The starting design is an 86-residue minibinder with no reliably predicted placement on its target, a bacterial mRNA interferase toxin of the RelE/StbE family from a type II toxin-antitoxin system. Every structure and effect described here is computed rather than measured, and rests on how a prediction rates the interface.

The target sequence is: MMKKIHSSTSFGKDIERLIKRNKDMEKLKSVIRSLARGEKLDQIHRDHKLTGNYYGCRDCHIESDWLLIYKYDEETLFLIRTGTHSDLFKK

The starting binder sequence is: EENGKFYFELSPGLYLVIDPKNKTLSFSKDGKIYFVFSGGFDESKLEEAHRIIAQFFPEKASDEFFSRLRKEAKFMIDLYKELFEQ

Co-folded model of the target and the binder:
Amino acid sequence: MMKKIHSSTSFGKDIERLIKRNKDMEKLKSVIRSLARGEKLDQIHRDHKLTGNYYGCRDCHIESDWLLIYKYDEETLFLIRTGTHSDLFKK
Amino acid sequence: EENGKFYFELSPGLYLVIDPKNKTLSFSKDGKIYFVFSGGFDESKLEEAHRIIAQFFPEKASDEFFSRLRKEAKFMIDLYKELFEQ
Repeated sequence: MMKKIHSSTSFGKDIERLIKRNKDMEKLKSVIRSLARGEKLDQIHRDHKLTGNYYGCRDCHIESDWLLIYKYDEETLFLIRTGTHSDLFKK
Repeated sequence: EENGKFYFELSPGLYLVIDPKNKTLSFSKDGKIYFVFSGGFDESKLEEAHRIIAQFFPEKASDEFFSRLRKEAKFMIDLYKELFEQ
């Protein structure tokens, strides 16, 4: 079963930033495809739950300093944020 | 139904909805669907979406917004094609 995908306004801005930086967006698409299909991520992505301001969300690594913050239920994959640690947690 | 659709949030309560199974693009405002375009996705449909947003949701329209929309829409359309047209 394929989930519907919900993208936040902040995620859209994150995408624009990463495209301007010439990041390999195929890596991000590959992870999003797996998540939308309900597939478990490979351990290399270090997928885990978040706490605090992102309670209920998960974090996985597209690259060592490229994160995807997301959440899901049975029907929907929610794309919250993506970018470097600096992009998402500090300036 | 709703499975496999992409809801691209433009602002709180306003979404661009991509339906790859039916090859449609539409707007959803507060749960209601407005303006359905069919026949696939291309630059003319993105320009028409731009015109509709400027006319009917002018508070959401800016050049920065539409530059972002074009880049994000291309990314998401490519993602959906890979999910549904493989």

Round 1 edits Tyr7 to Glu in the binder's first strand and Glu72 to Asn in its second helix, and the pair is predicted to bind worse. Neither version settles on the target, so there are no contacts to compare, and the starting sequence remains the working design.

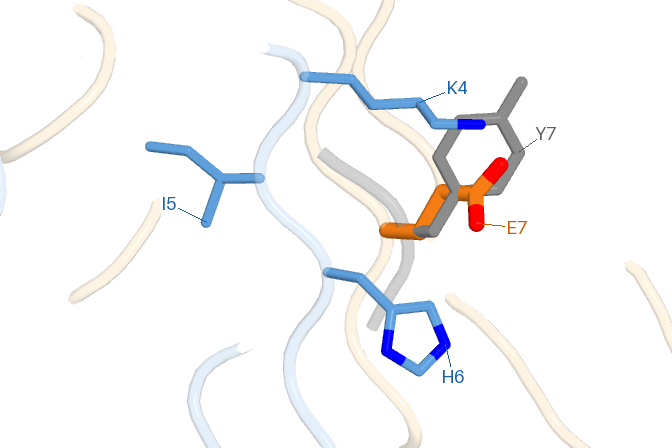
Binder Tyr7 to Glu beside target Lys4, Ile5 and His6, with the old side chain gray, the new one orange and target residues blue. Here and below, any dashes link polar atoms that lie close in one sampled model; a bond that most other predictions lack is treated as absent in the text.

In round 2, Glu82 to Arg in the second helix is also predicted to bind worse. The edit reverses a charge, but the binder's position stays too uncertain to explain the loss.

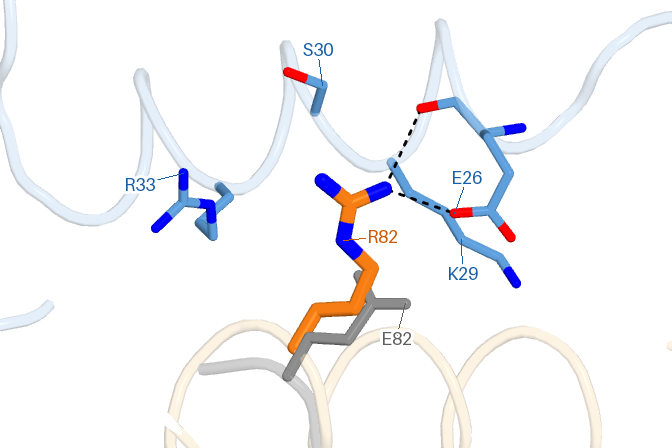
Binder Glu82 to Arg, with target Glu26, Lys29 and Arg33.

Round 3 combines Leu10 to Lys in the first strand with Lys71 to Arg in the second helix, and predicted binding is worse. One edit adds a positive charge and the other reshapes one, and neither can be singled out.

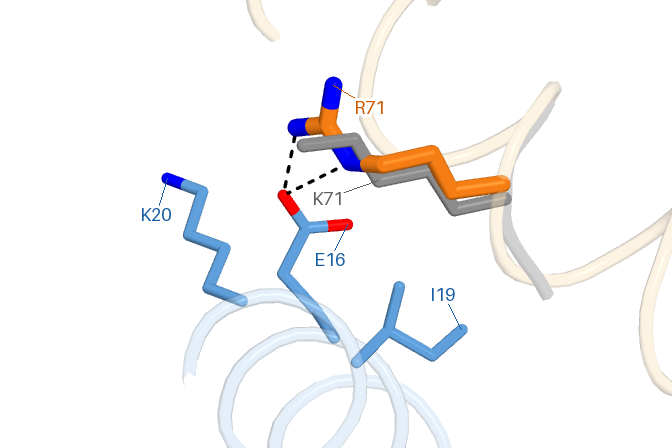
Binder Lys71 to Arg, with target Glu16, Ile19 and Lys20.

With Lys71 to Leu and Leu79 to Asn, round 4 is predicted to bind worse. The second helix gains a hydrophobic side chain at one position and loses one at another, still without a dependable placement.

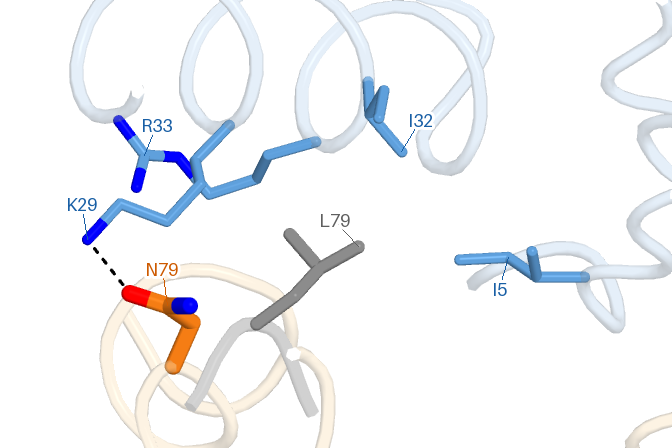
Binder Leu79 to Asn, with target Lys29, Ile32 and Arg33.

Round 5 edits Phe75 to Tyr in the same helix and is predicted to bind worse. The ring gains only a hydroxyl, and no trustworthy contacts show why that matters.

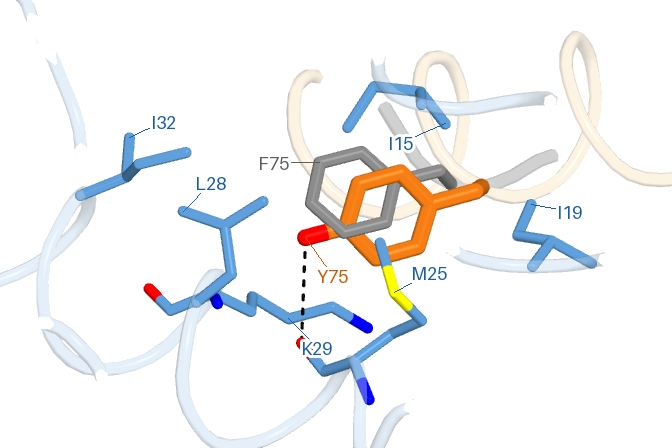
Binder Phe75 to Tyr, with target Ile15, Met25, Leu28 and Ile32.

Asn3 to Phe, in the binder's opening loop, gives worse predicted binding in round 6. Swapping a small polar group for a ring leaves the complex just as unresolved, and the working design is unchanged.

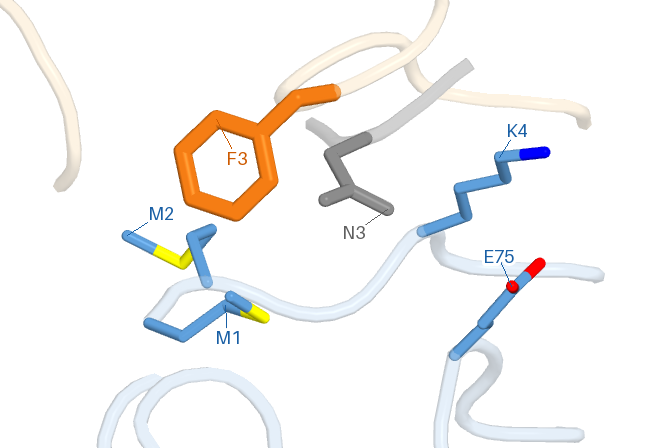
Binder Asn3 to Phe, with target Met1, Met2 and Lys4.

Round 7 pairs His50 to Ile in the first helix with Glu72 to Asn in the second, and the result is predicted to bind far better. The binder now takes a definite position. Its Asn72 hydrogen bonds to the backbone of target Gly12 and rests against target Gly12 and Ile15, while Ile50 makes no consistent contact with the target.

Glycine leaves its backbone accessible, and asparagine can donate a hydrogen bond there that a charged glutamate cannot. Ile50 might help through the binder's own fold. The credit cannot be divided, and Asn72 does not rescue round 1, where it comes with Glu7. Both edits enter the working design.

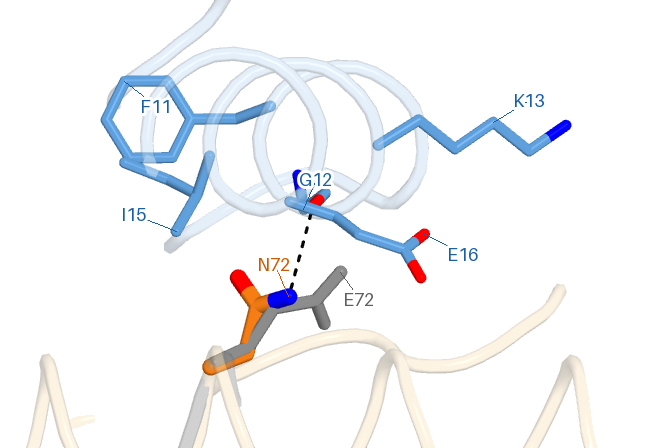
Binder Glu72 to Asn, with target Phe11, Gly12, Ile15 and Glu16.

Round 8 edits Tyr7 to Met and Phe8 to Asp in the first strand, and is predicted to bind worse. Met7 keeps the backbone hydrogen bonds to target Ile5 and Ser7 but loses tyrosine's packing against target Lys4 and His6. Asp8 only grazes target Ser7, whereas Phe8 lies against both Ser7 and Gly12. Binder Tyr15 also loses its hydrogen bond to target His6, although binder Phe6 gains contact with Ser7. Reduced packing is a plausible cause, with either edit potentially responsible.

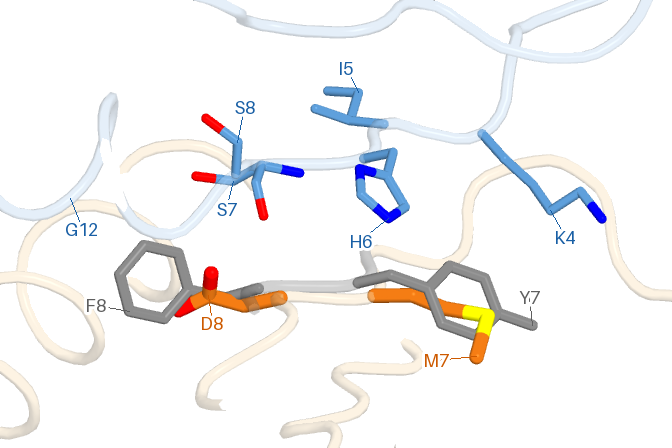
Binder Tyr7 to Met and Phe8 to Asp, with target Lys4, His6, Ser7 and Gly12.

In round 9, Leu10 to Tyr in that strand is predicted to bind far worse. Leu10 makes only glancing contact with target Thr9, yet with tyrosine the binder no longer holds a clear position. The larger ring may disturb the binder's own packing, which the interface contacts cannot confirm.

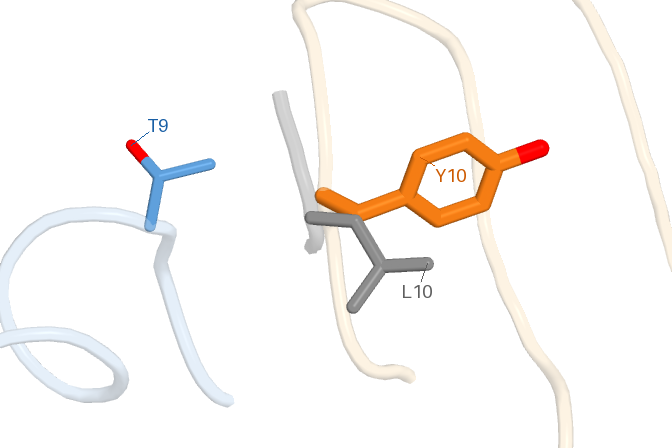
Binder Leu10 to Tyr, with target Thr9.

Next along the strand, Ser11 to Asp is predicted to bind better in round 10. Both side chains just brush target Thr9. Elsewhere, binder Arg68 loses a salt bridge to target Glu16, and binder Phe84 loses contact with target Met2. The contacts do not explain the gain, but Asp11 is carried forward.

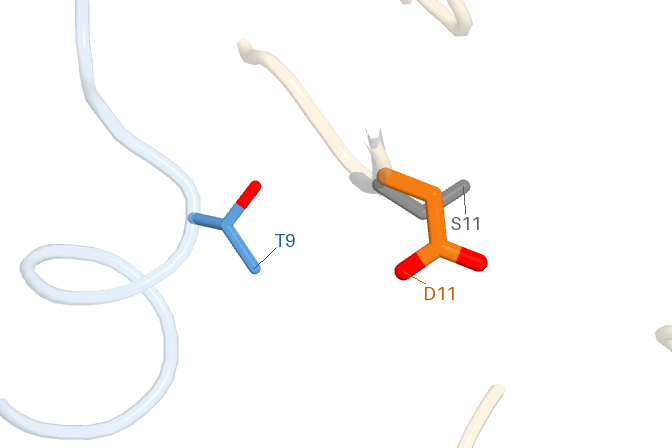
Binder Ser11 to Asp, with target Thr9.

Round 11 edits Phe8 to Ile, which is predicted to bind better and joins the working design. The ring's packing against target Ser7 and Gly12 gives way to a light touch on Ser7. Asp8 shows the same reduced contact in round 8, so that reduction need not be harmful in itself. Isoleucine, hydrophobic and branched near the backbone, may simply suit the strand better.

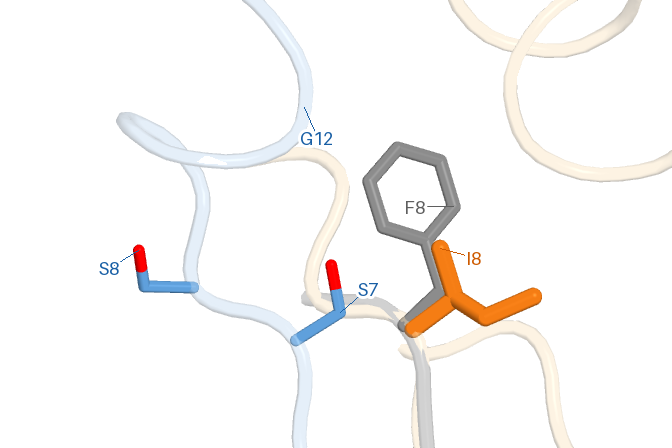
Binder Phe8 to Ile, with target Ser7, Ser8 and Gly12.

Trimming Tyr7 to Ala in round 12 makes predicted binding worse. The backbone pairing with target Ile5 and Ser7 survives, but the packing against target Lys4 and His6 goes, while binder Arg68 gains contact with target Glu16. This lone edit suggests that the ring adds something beyond strand pairing, consistent with the losses in rounds 1 and 8.

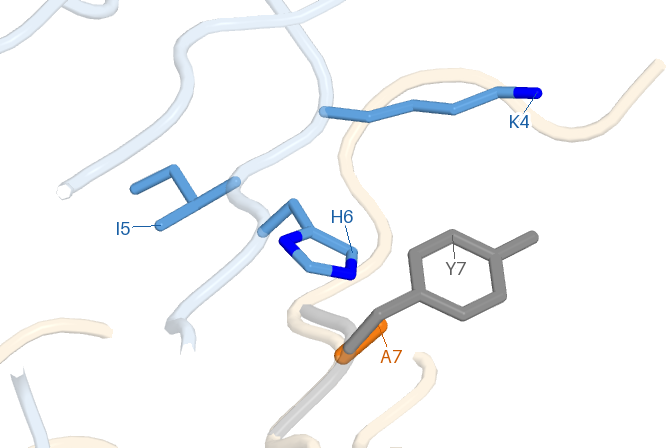
Binder Tyr7 to Ala, with target Lys4, Ile5 and His6.

Round 13 edits Gly4 to Glu in the opening loop and is predicted to bind worse. A backbone hydrogen bond with target Met2 is replaced by packing against that residue, and binder Asn3 loses contact with target Met1. Glycine's flexibility probably helps the loop line up its backbone with the target's.

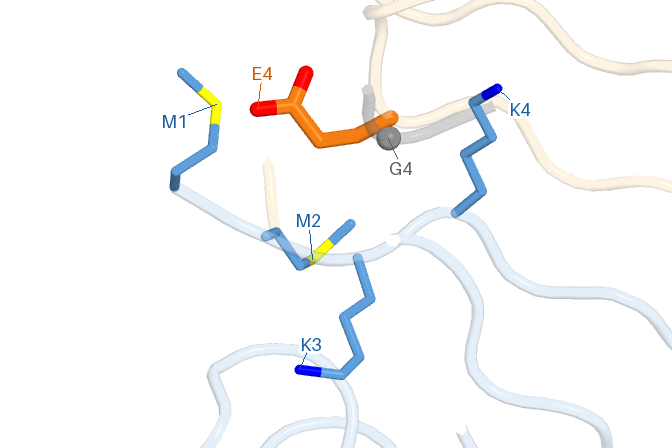
Binder Gly4 to Glu, with target Met1, Met2, Lys3 and Lys4.

With Arg68 to Ala in the second helix, round 14 is predicted to bind far worse. Arginine lies across target Gly12 and Lys13, whereas alanine reaches only Lys13. Among other shifts, binder Asn72 loses its hydrogen bond to target Gly12 and its contact with Ile15, bonding to target Ser7 instead. The long side chain appears to help seat the helix. Its salt bridge to target Glu16 is already absent from the working design, so packing is the likelier explanation.

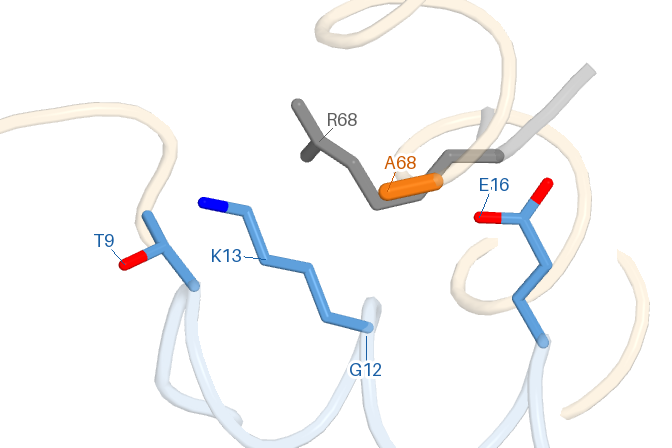
Binder Arg68 to Ala, with target Gly12, Lys13 and Glu16.

One helical turn away, round 15 edits Asn72 to Asp, and predicted binding is worse. Aspartate still meets target Gly12 but loses the hydrogen bond to its backbone and the contact with target Ile15. Farther along, target Lys29 switches its salt bridge from binder Asp78 to Glu82, and binder Leu79 parts from target Arg33. Because Asn and Asp are nearly the same size, the result points to a preference for a neutral hydrogen bond donor.

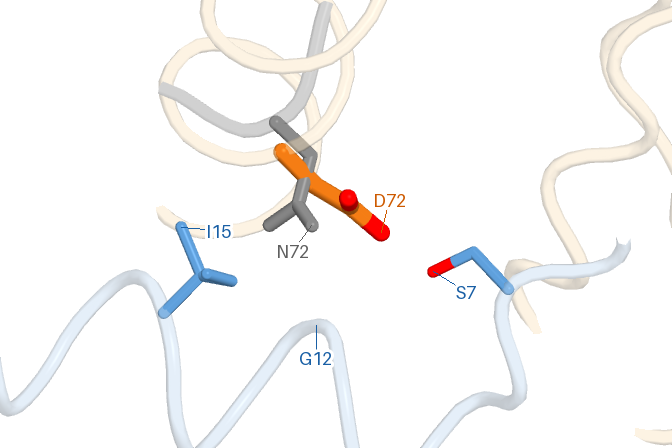
Binder Asn72 to Asp, with target Ser7, Gly12 and Ile15.

In round 16, Met76 to Phe in the second helix is predicted to bind better. Methionine only skims the target's Ser7, Phe11 and Leu79, while phenylalanine sits firmly against them and also reaches target Ile15. The broad, rigid ring seems to fill this largely hydrophobic patch more fully. Binder Glu9 also gains a hydrogen bond to target Thr9, and binder Arg68 gains contact with target Glu16. Phe76 is kept.

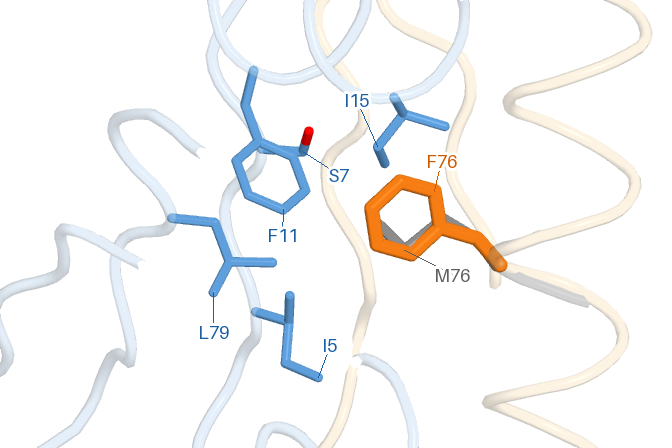
Binder Met76 to Phe, with target Ser7, Phe11, Ile15 and Leu79.

Round 17 edits Lys5 to Met in the opening loop and is predicted to bind about as well. Either residue hydrogen bonds to target Ile5 backbone to backbone, which suggests the side chain matters little. The working design retains Lys5.

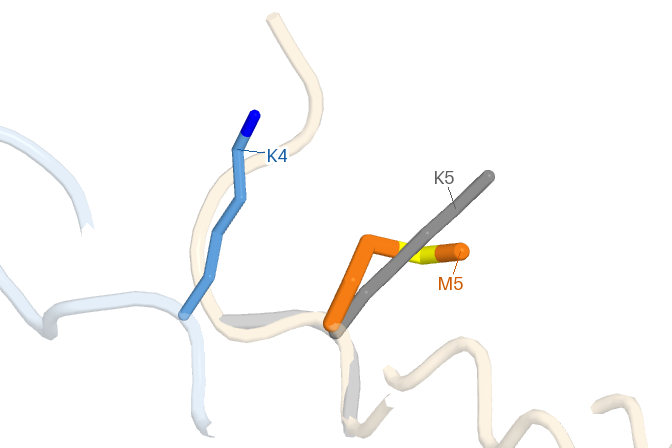
Binder Lys5 to Met, with target Lys4.

The best design is the one from round 16, carrying Phe8 to Ile, Ser11 to Asp, His50 to Ile, Glu72 to Asn and Met76 to Phe. It has a confidently modelled interface and is predicted to bind far better than the start.

Its sequence is: EENGKFYIELDPGLYLVIDPKNKTLSFSKDGKIYFVFSGGFDESKLEEAIRIIAQFFPEKASDEFFSRLRKNAKFFIDLYKELFEQ

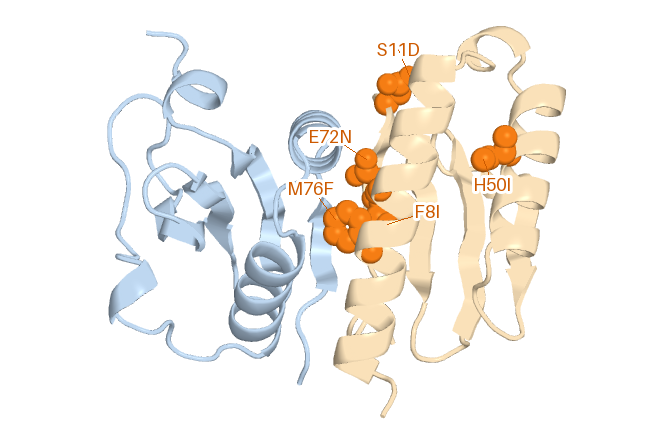
The whole final complex, with the target pale blue, the binder pale orange and side chains that differ from the start as orange spheres.

The predictions favor a binder that pairs a strand with the target's Ile5 to Ser7 segment and lays a helix across the neighboring helical surface. On the strand side, they favor a flexible binder Gly4, an aromatic Tyr7 against target His6, and Ile8, Leu10 and Asp11, although these last make little direct contact.

On the binder's helix, they favor a long Arg68 over target Gly12 and Lys13, a neutral Asn72 bonded to the Gly12 backbone, and an aromatic Phe76 against target Phe11 and Ile15. Binder Phe75 and Leu79 extend the hydrophobic face around target Ile32, and binder Asp78 and Glu82 form salt bridges with target Lys29 and Arg33, though no round tests these positions once the binder is placed.

The predictions weigh most heavily against tyrosine at binder position 10 and alanine at 68. They also disfavor removing the ring at 7, placing glutamate at 4, or putting an acid at 72.